The target is a heavy-metal-associated domain-containing protein from Winogradskyella.

Target sequence: MSLISNKVVPGKEGQVFGTNAKLSKDLEKIRQKILTVPGVNHVTINEHVFPRELKVCTDCLVELKAIEDVVIPLGFHVVPKEAFDF

Starting minibinder: GLSEAERRFREAAEGRNGFPRVREGDLSPEQFRALNSGRPPPGASPRARRLFRELDRVMNQIFALLRQPDYDRRRARRLAMRFIELVLELRAQ

All structures and binding effects described here are computed estimates, and none has been tested by experiment.

Trial 1 changes binder phenylalanine 63 to leucine, and the predicted effect is negative. From helix 3, Phe63 covers target Gly18, Thr19, Asn20, Pro51, His77, Val79 and Phe84. Leucine loses Gly18, Pro51 and His77, which suggests that this broad patch needs the reach of a ring as well as hydrophobicity. The starting design remains the baseline.

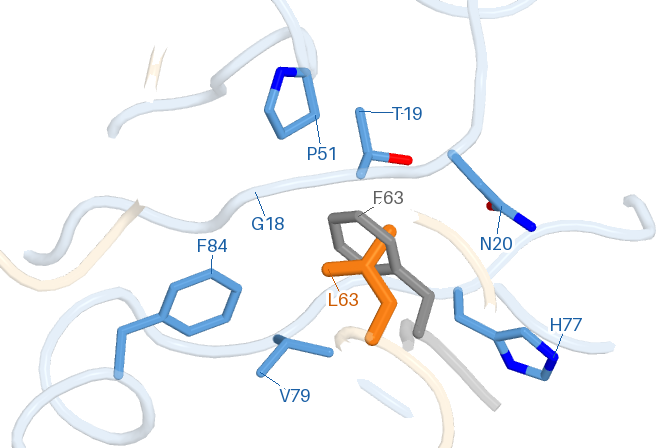
Binder phenylalanine 63 (gray) to leucine (orange), with target residues in blue, including Gly18, Pro51, His77 and Phe84. The close-ups each come from a single predicted structure, whose polar contacts are dashed; the text goes by what most predictions agree on, which may be fewer bonds.

Trial 2, arginine 23 to tryptophan, leaves predicted binding about the same. In this binder loop, arginine only grazes target His48 and Val49, while tryptophan rests against Val49. The added contact brings no evident benefit, and Arg23 stays.

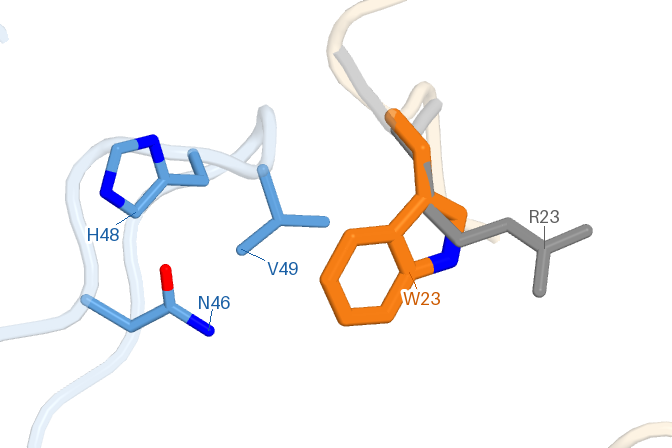
Binder arginine 23 to tryptophan, beside target Asn46, His48 and Val49.

In trial 3, phenylalanine 32 to tryptophan outperforms the baseline in silico. The larger ring on binder helix 2 keeps target His48 and Val49 and also reaches Phe50. Fuller coverage of this target loop probably explains the gain, even though binder Glu24 loses its packing against His48. Trp32 is carried forward.

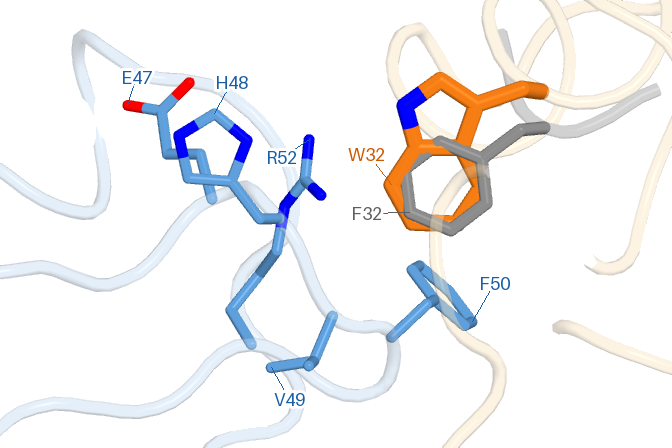
Binder phenylalanine 32 to tryptophan, with target His48, Val49 and Phe50.

Trial 4 changes phenylalanine 19 to lysine and gives a poorer predicted binder. Phe19, in a binder loop, lies against target Pro51 and Phe84 and shares a backbone hydrogen bond with the latter. Lysine retains only the packing against Phe84. A flexible, charged side chain seems ill suited to these nonpolar rings, and contacts gained elsewhere do not compensate. Phe19 stays.

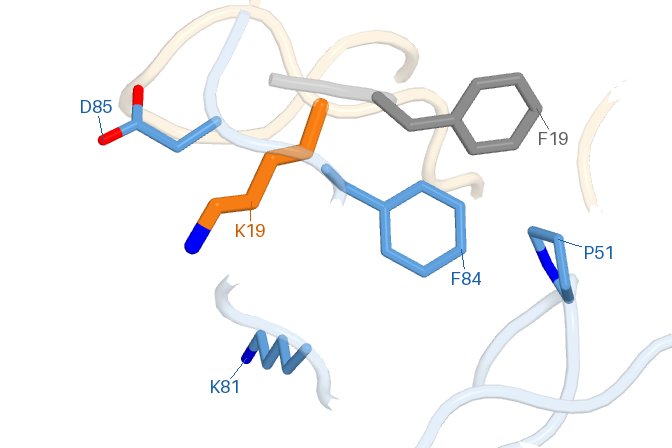
Binder phenylalanine 19 to lysine, near target Pro51, Lys81 and Phe84.

In trial 5, asparagine 36 to valine is predicted to stabilize the complex. This helix 2 position gives up a hydrogen bond to target Arg52 but still touches that residue and now meets Phe50 too. Nonpolar contact beside the target's ring appears to be worth more than the polar bond. Val36 joins the baseline.

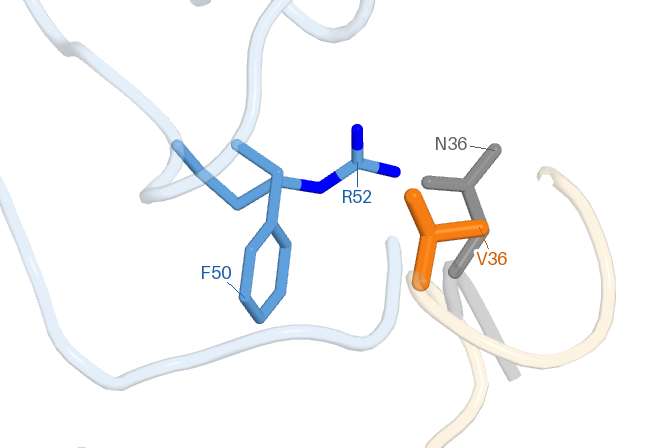
Binder asparagine 36 to valine, with target Phe50 and Arg52.

Trial 6 combines asparagine 17 to glycine, arginine 21 to glutamine and alanine 64 to arginine, and the predicted effect is positive. Binder loop position 21 stays against target Val49, while its salt bridge to Glu53 becomes a hydrogen bond. Before and after, binder loop position 17 only brushes target Phe84, as position 64 on helix 3 does target His77. The contacts offer no clear explanation, and no single replacement can be credited. All three enter the baseline.

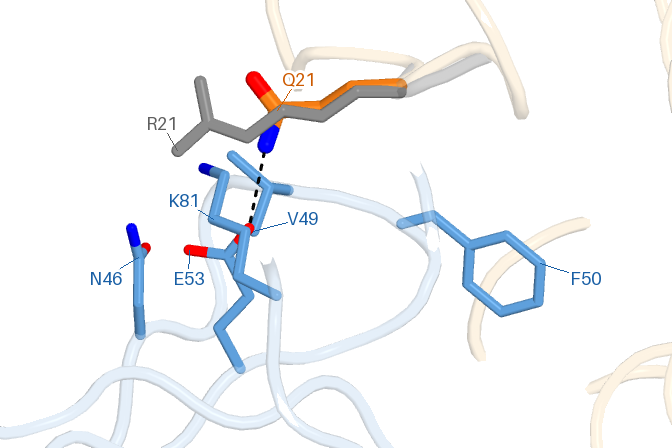
Binder arginine 21 to glutamine, near target Val49, Glu53 and Lys81.

Trial 7, with phenylalanine 19 to isoleucine, arginine 23 to histidine and methionine 59 to arginine, underperforms in silico. In the binder loop, Ile19 keeps its backbone bond but loses target Pro51, and His23 gains target Val49. On helix 3, Arg59 also loses Pro51 and, although it bonds to the backbone of target Asn20, brings a positive charge near target Lys22. Lost proline contact and repulsion are both plausible causes. The set is dropped.

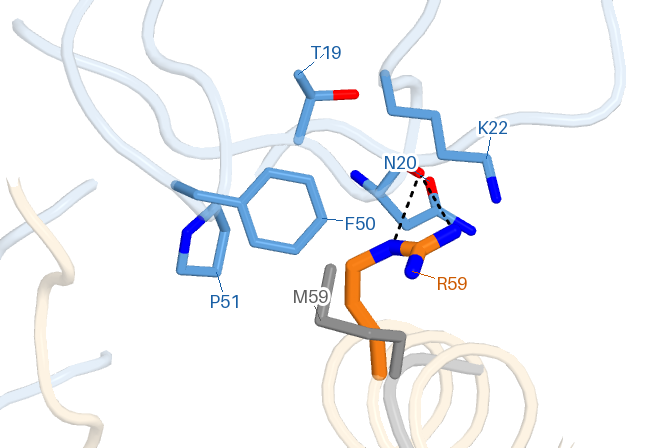
Binder methionine 59 to arginine, with target Asn20, Lys22, Phe50 and Pro51.

In trial 8, leucine 35 to phenylalanine is predicted to destabilize the complex severely. Either side chain on helix 2 touches target Phe50, so the ring gains no new partner, and binder Met59 loses target Asn20. These modest changes do not explain so large a penalty, though the rigid ring may fit poorly in a space that suits leucine. Leu35 is kept.

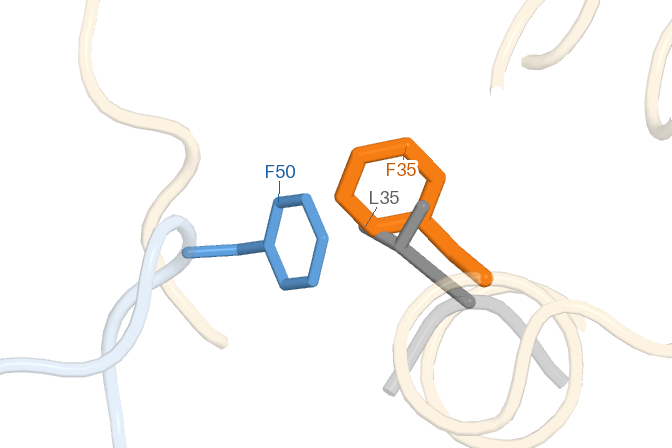
Binder leucine 35 to phenylalanine, beside target Phe50.

Trial 9 applies phenylalanine 63 to leucine to the current baseline and gives a far poorer predicted binder. Target Gly18, Pro51 and His77 again drop out of reach. The backbone bond from binder Phe19 to target Phe84 also disappears, as do the contacts of binder Val36 with target Phe50 and binder Met59 with target Asn20. Phe63, which stays, may help seat the surrounding interface.

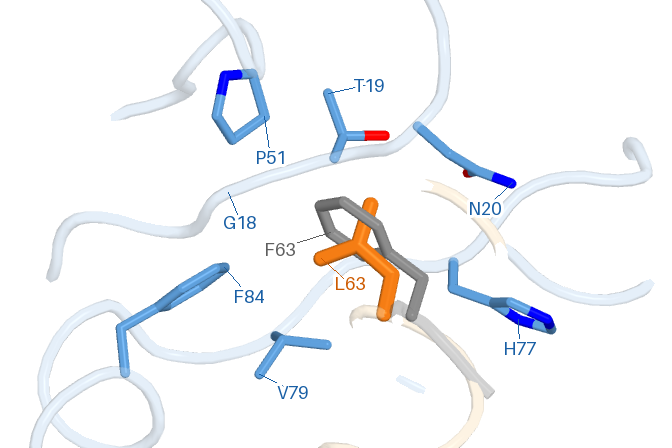
Binder phenylalanine 63 to leucine, among target Gly18, Asn20, Pro51, His77 and Phe84.

Trial 10 brings together glutamine 21 to tyrosine, tryptophan 32 to phenylalanine and arginine 77 to glutamate, with a negative predicted effect. Binder Tyr21 trades the hydrogen bond to target Glu53 for wider packing that includes Pro51 and Phe84. Binder Phe32 no longer reaches target Phe50, and Glu77 on helix 4 loses the hydrogen bond to the backbone of target Phe86. Undoing trial 3 probably contributes, but the effects are not separated here. The baseline stands.

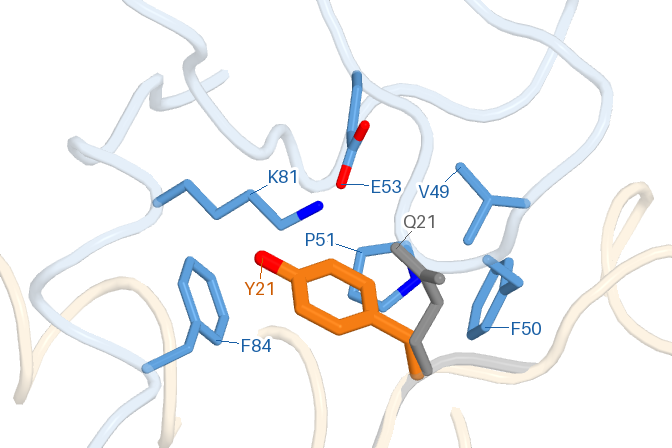
Binder glutamine 21 to tyrosine, with target Val49, Pro51, Glu53 and Phe84.

In trial 11, glutamine 21 to threonine, serine 37 to lysine and alanine 76 to valine together underperform in silico. Binder Thr21 keeps target Val49 but loses the bond to Glu53. Lys37 on helix 2, like serine, scarcely reaches target Lys22 and Leu23, while Val76 on helix 4 puts more bulk against target Phe86. Contacts elsewhere are both gained and lost, leaving the cause unclear. None of these replacements is kept.

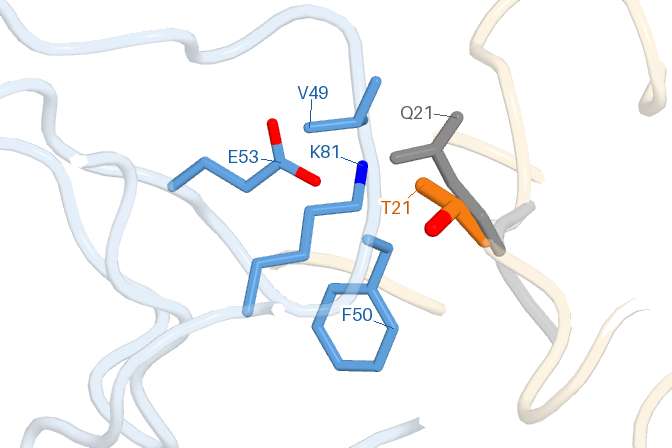
Binder glutamine 21 to threonine, near target Val49 and Glu53.

Trial 12, arginine 73 to valine, is about neutral in silico. Arg73 on binder helix 4 only skims target Asp85 and Phe86, and valine makes no lasting contact, so there is apparently little to lose. Binder Arg67 picks up target Ile72 without evident benefit. The baseline keeps Arg73.

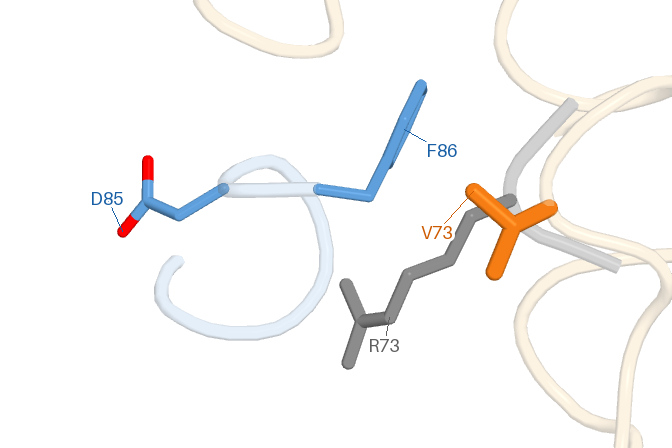
Binder arginine 73 to valine, with target Asp85 and Phe86.

Trial 13 combines glutamate 24 to leucine, serine 37 to threonine and phenylalanine 63 to leucine, and the predicted effect is strongly negative. In the binder loop, Leu24 loses the side-chain hydrogen bond to target His48 but keeps the backbone bond and packing. Binder Thr37 remains peripheral, and Leu63 again misses target Gly18, Pro51 and His77. Given trial 9, Leu63 alone could account for the result. The set is discarded.

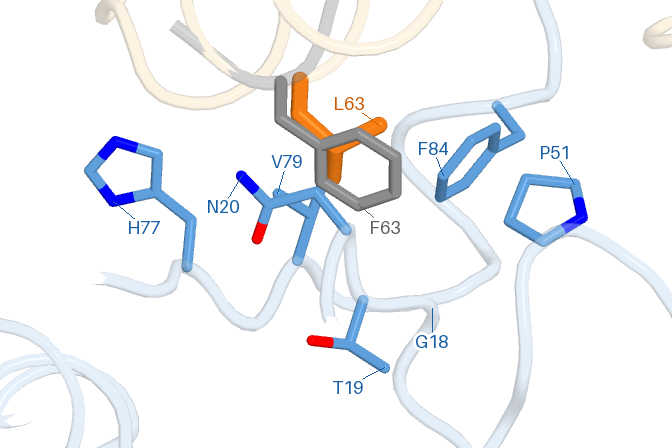
Binder phenylalanine 63 to leucine, with target Gly18, Pro51, His77 and Val79.

In trial 14, methionine 59 to tryptophan underperforms by a wide margin in silico. Tryptophan keeps target Asn20, Phe50 and Pro51 and adds Lys22. Further along helix 3, however, binder Phe63 loses target His77, and binder Leu66 loses target Val79 and Ala83. The bulky ring may gain its local contact by shifting the helix. Met59 stays.

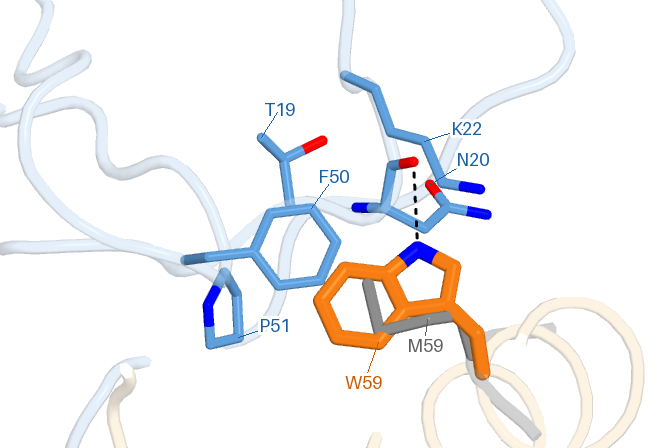
Binder methionine 59 to tryptophan, beside target Asn20, Lys22, Phe50 and Pro51.

Trial 15 changes glutamine 21 to isoleucine, with essentially no predicted effect. Isoleucine keeps target Val49 and exchanges the Glu53 hydrogen bond for contact with Phe84. The bond thus appears replaceable, and its loss alone is a weak explanation for trials 10 and 11. The baseline retains Gln21.

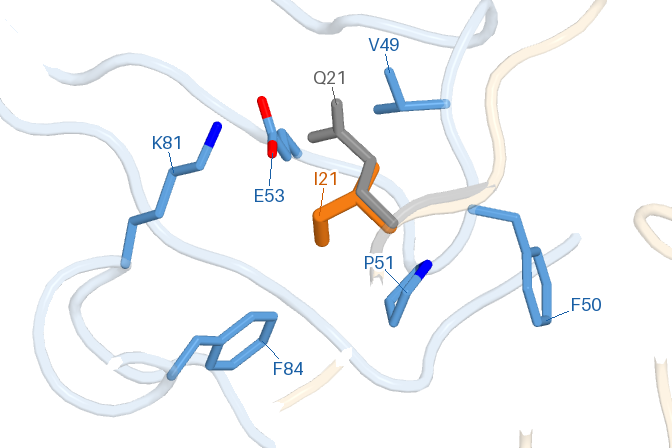
Binder glutamine 21 to isoleucine, with target Val49, Glu53 and Phe84.

In trial 16, valine 22 to isoleucine, glutamate 24 to leucine and arginine 64 to histidine leave predicted binding roughly unchanged. Binder loop positions 22 and 24 keep their backbone bonds to target Phe50 and His48, respectively, and position 64 still hardly meets target His77. Position 24 loses its side-chain bond to His48, suggesting that backbone pairing matters more here, although the replacements could offset each other. None is adopted.

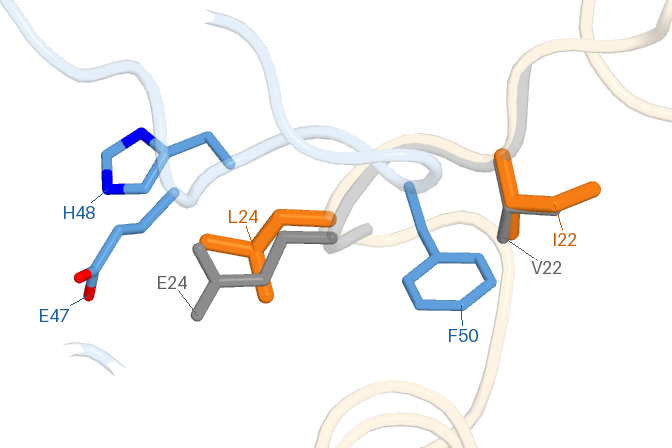
Binder valine 22 to isoleucine and glutamate 24 to leucine, with target Glu47, His48 and Phe50.

The best design overall is the baseline from trial 6, carrying Gly17, Gln21, Trp32, Val36 and Arg64. It is a far better predicted binder than the starting design, and its interface is modeled with confidence.

Final sequence: GLSEAERRFREAAEGRGGFPQVREGDLSPEQWRALVSGRPPPGASPRARRLFRELDRVMNQIFRLLRQPDYDRRRARRLAMRFIELVLELRAQ

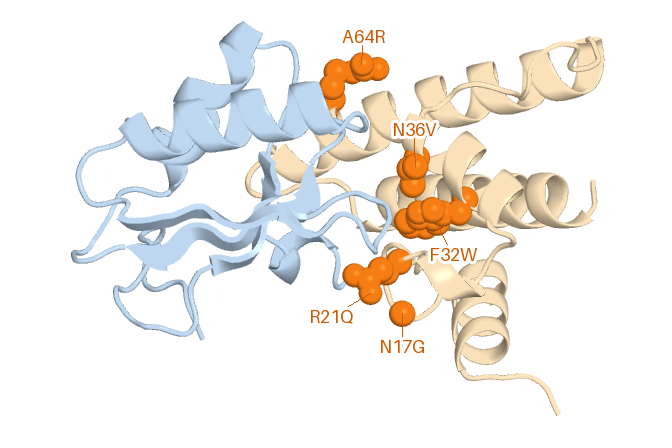
The final complex, with the target in pale blue, the binder in pale orange and the side chains that differ from the start as orange spheres.

The predictions favor a binder that surrounds the target loop from His48 to Arg52 with well-fitted nonpolar side chains. On binder helix 2, that means tryptophan at 32, leucine at 35 and valine at 36. On helix 3, they favor flexible, uncharged methionine at 59 and phenylalanine at 63, whose ring spans the patch around target Pro51, His77 and Phe84.

In the binder loop, the favored pattern is phenylalanine at 19 with backbone hydrogen bonds from 19, 22 and 24, while 21 accepts glutamine or isoleucine. The model also gathers binder Leu66, Tyr71, Ala76, Arg77 and Ala80 around target Phe86 and pairs binder Asp56 with target Lys22, though no trial isolates these positions.

The predictions argue against shrinking binder Phe63 to leucine, placing bulky rings at 35 or 59, and introducing positive charge at 19 or, less certainly, 59. Replacements at the marginal positions 23 and 73 offer little, and an added contact is no reason to accept a side chain that unsettles its neighbors.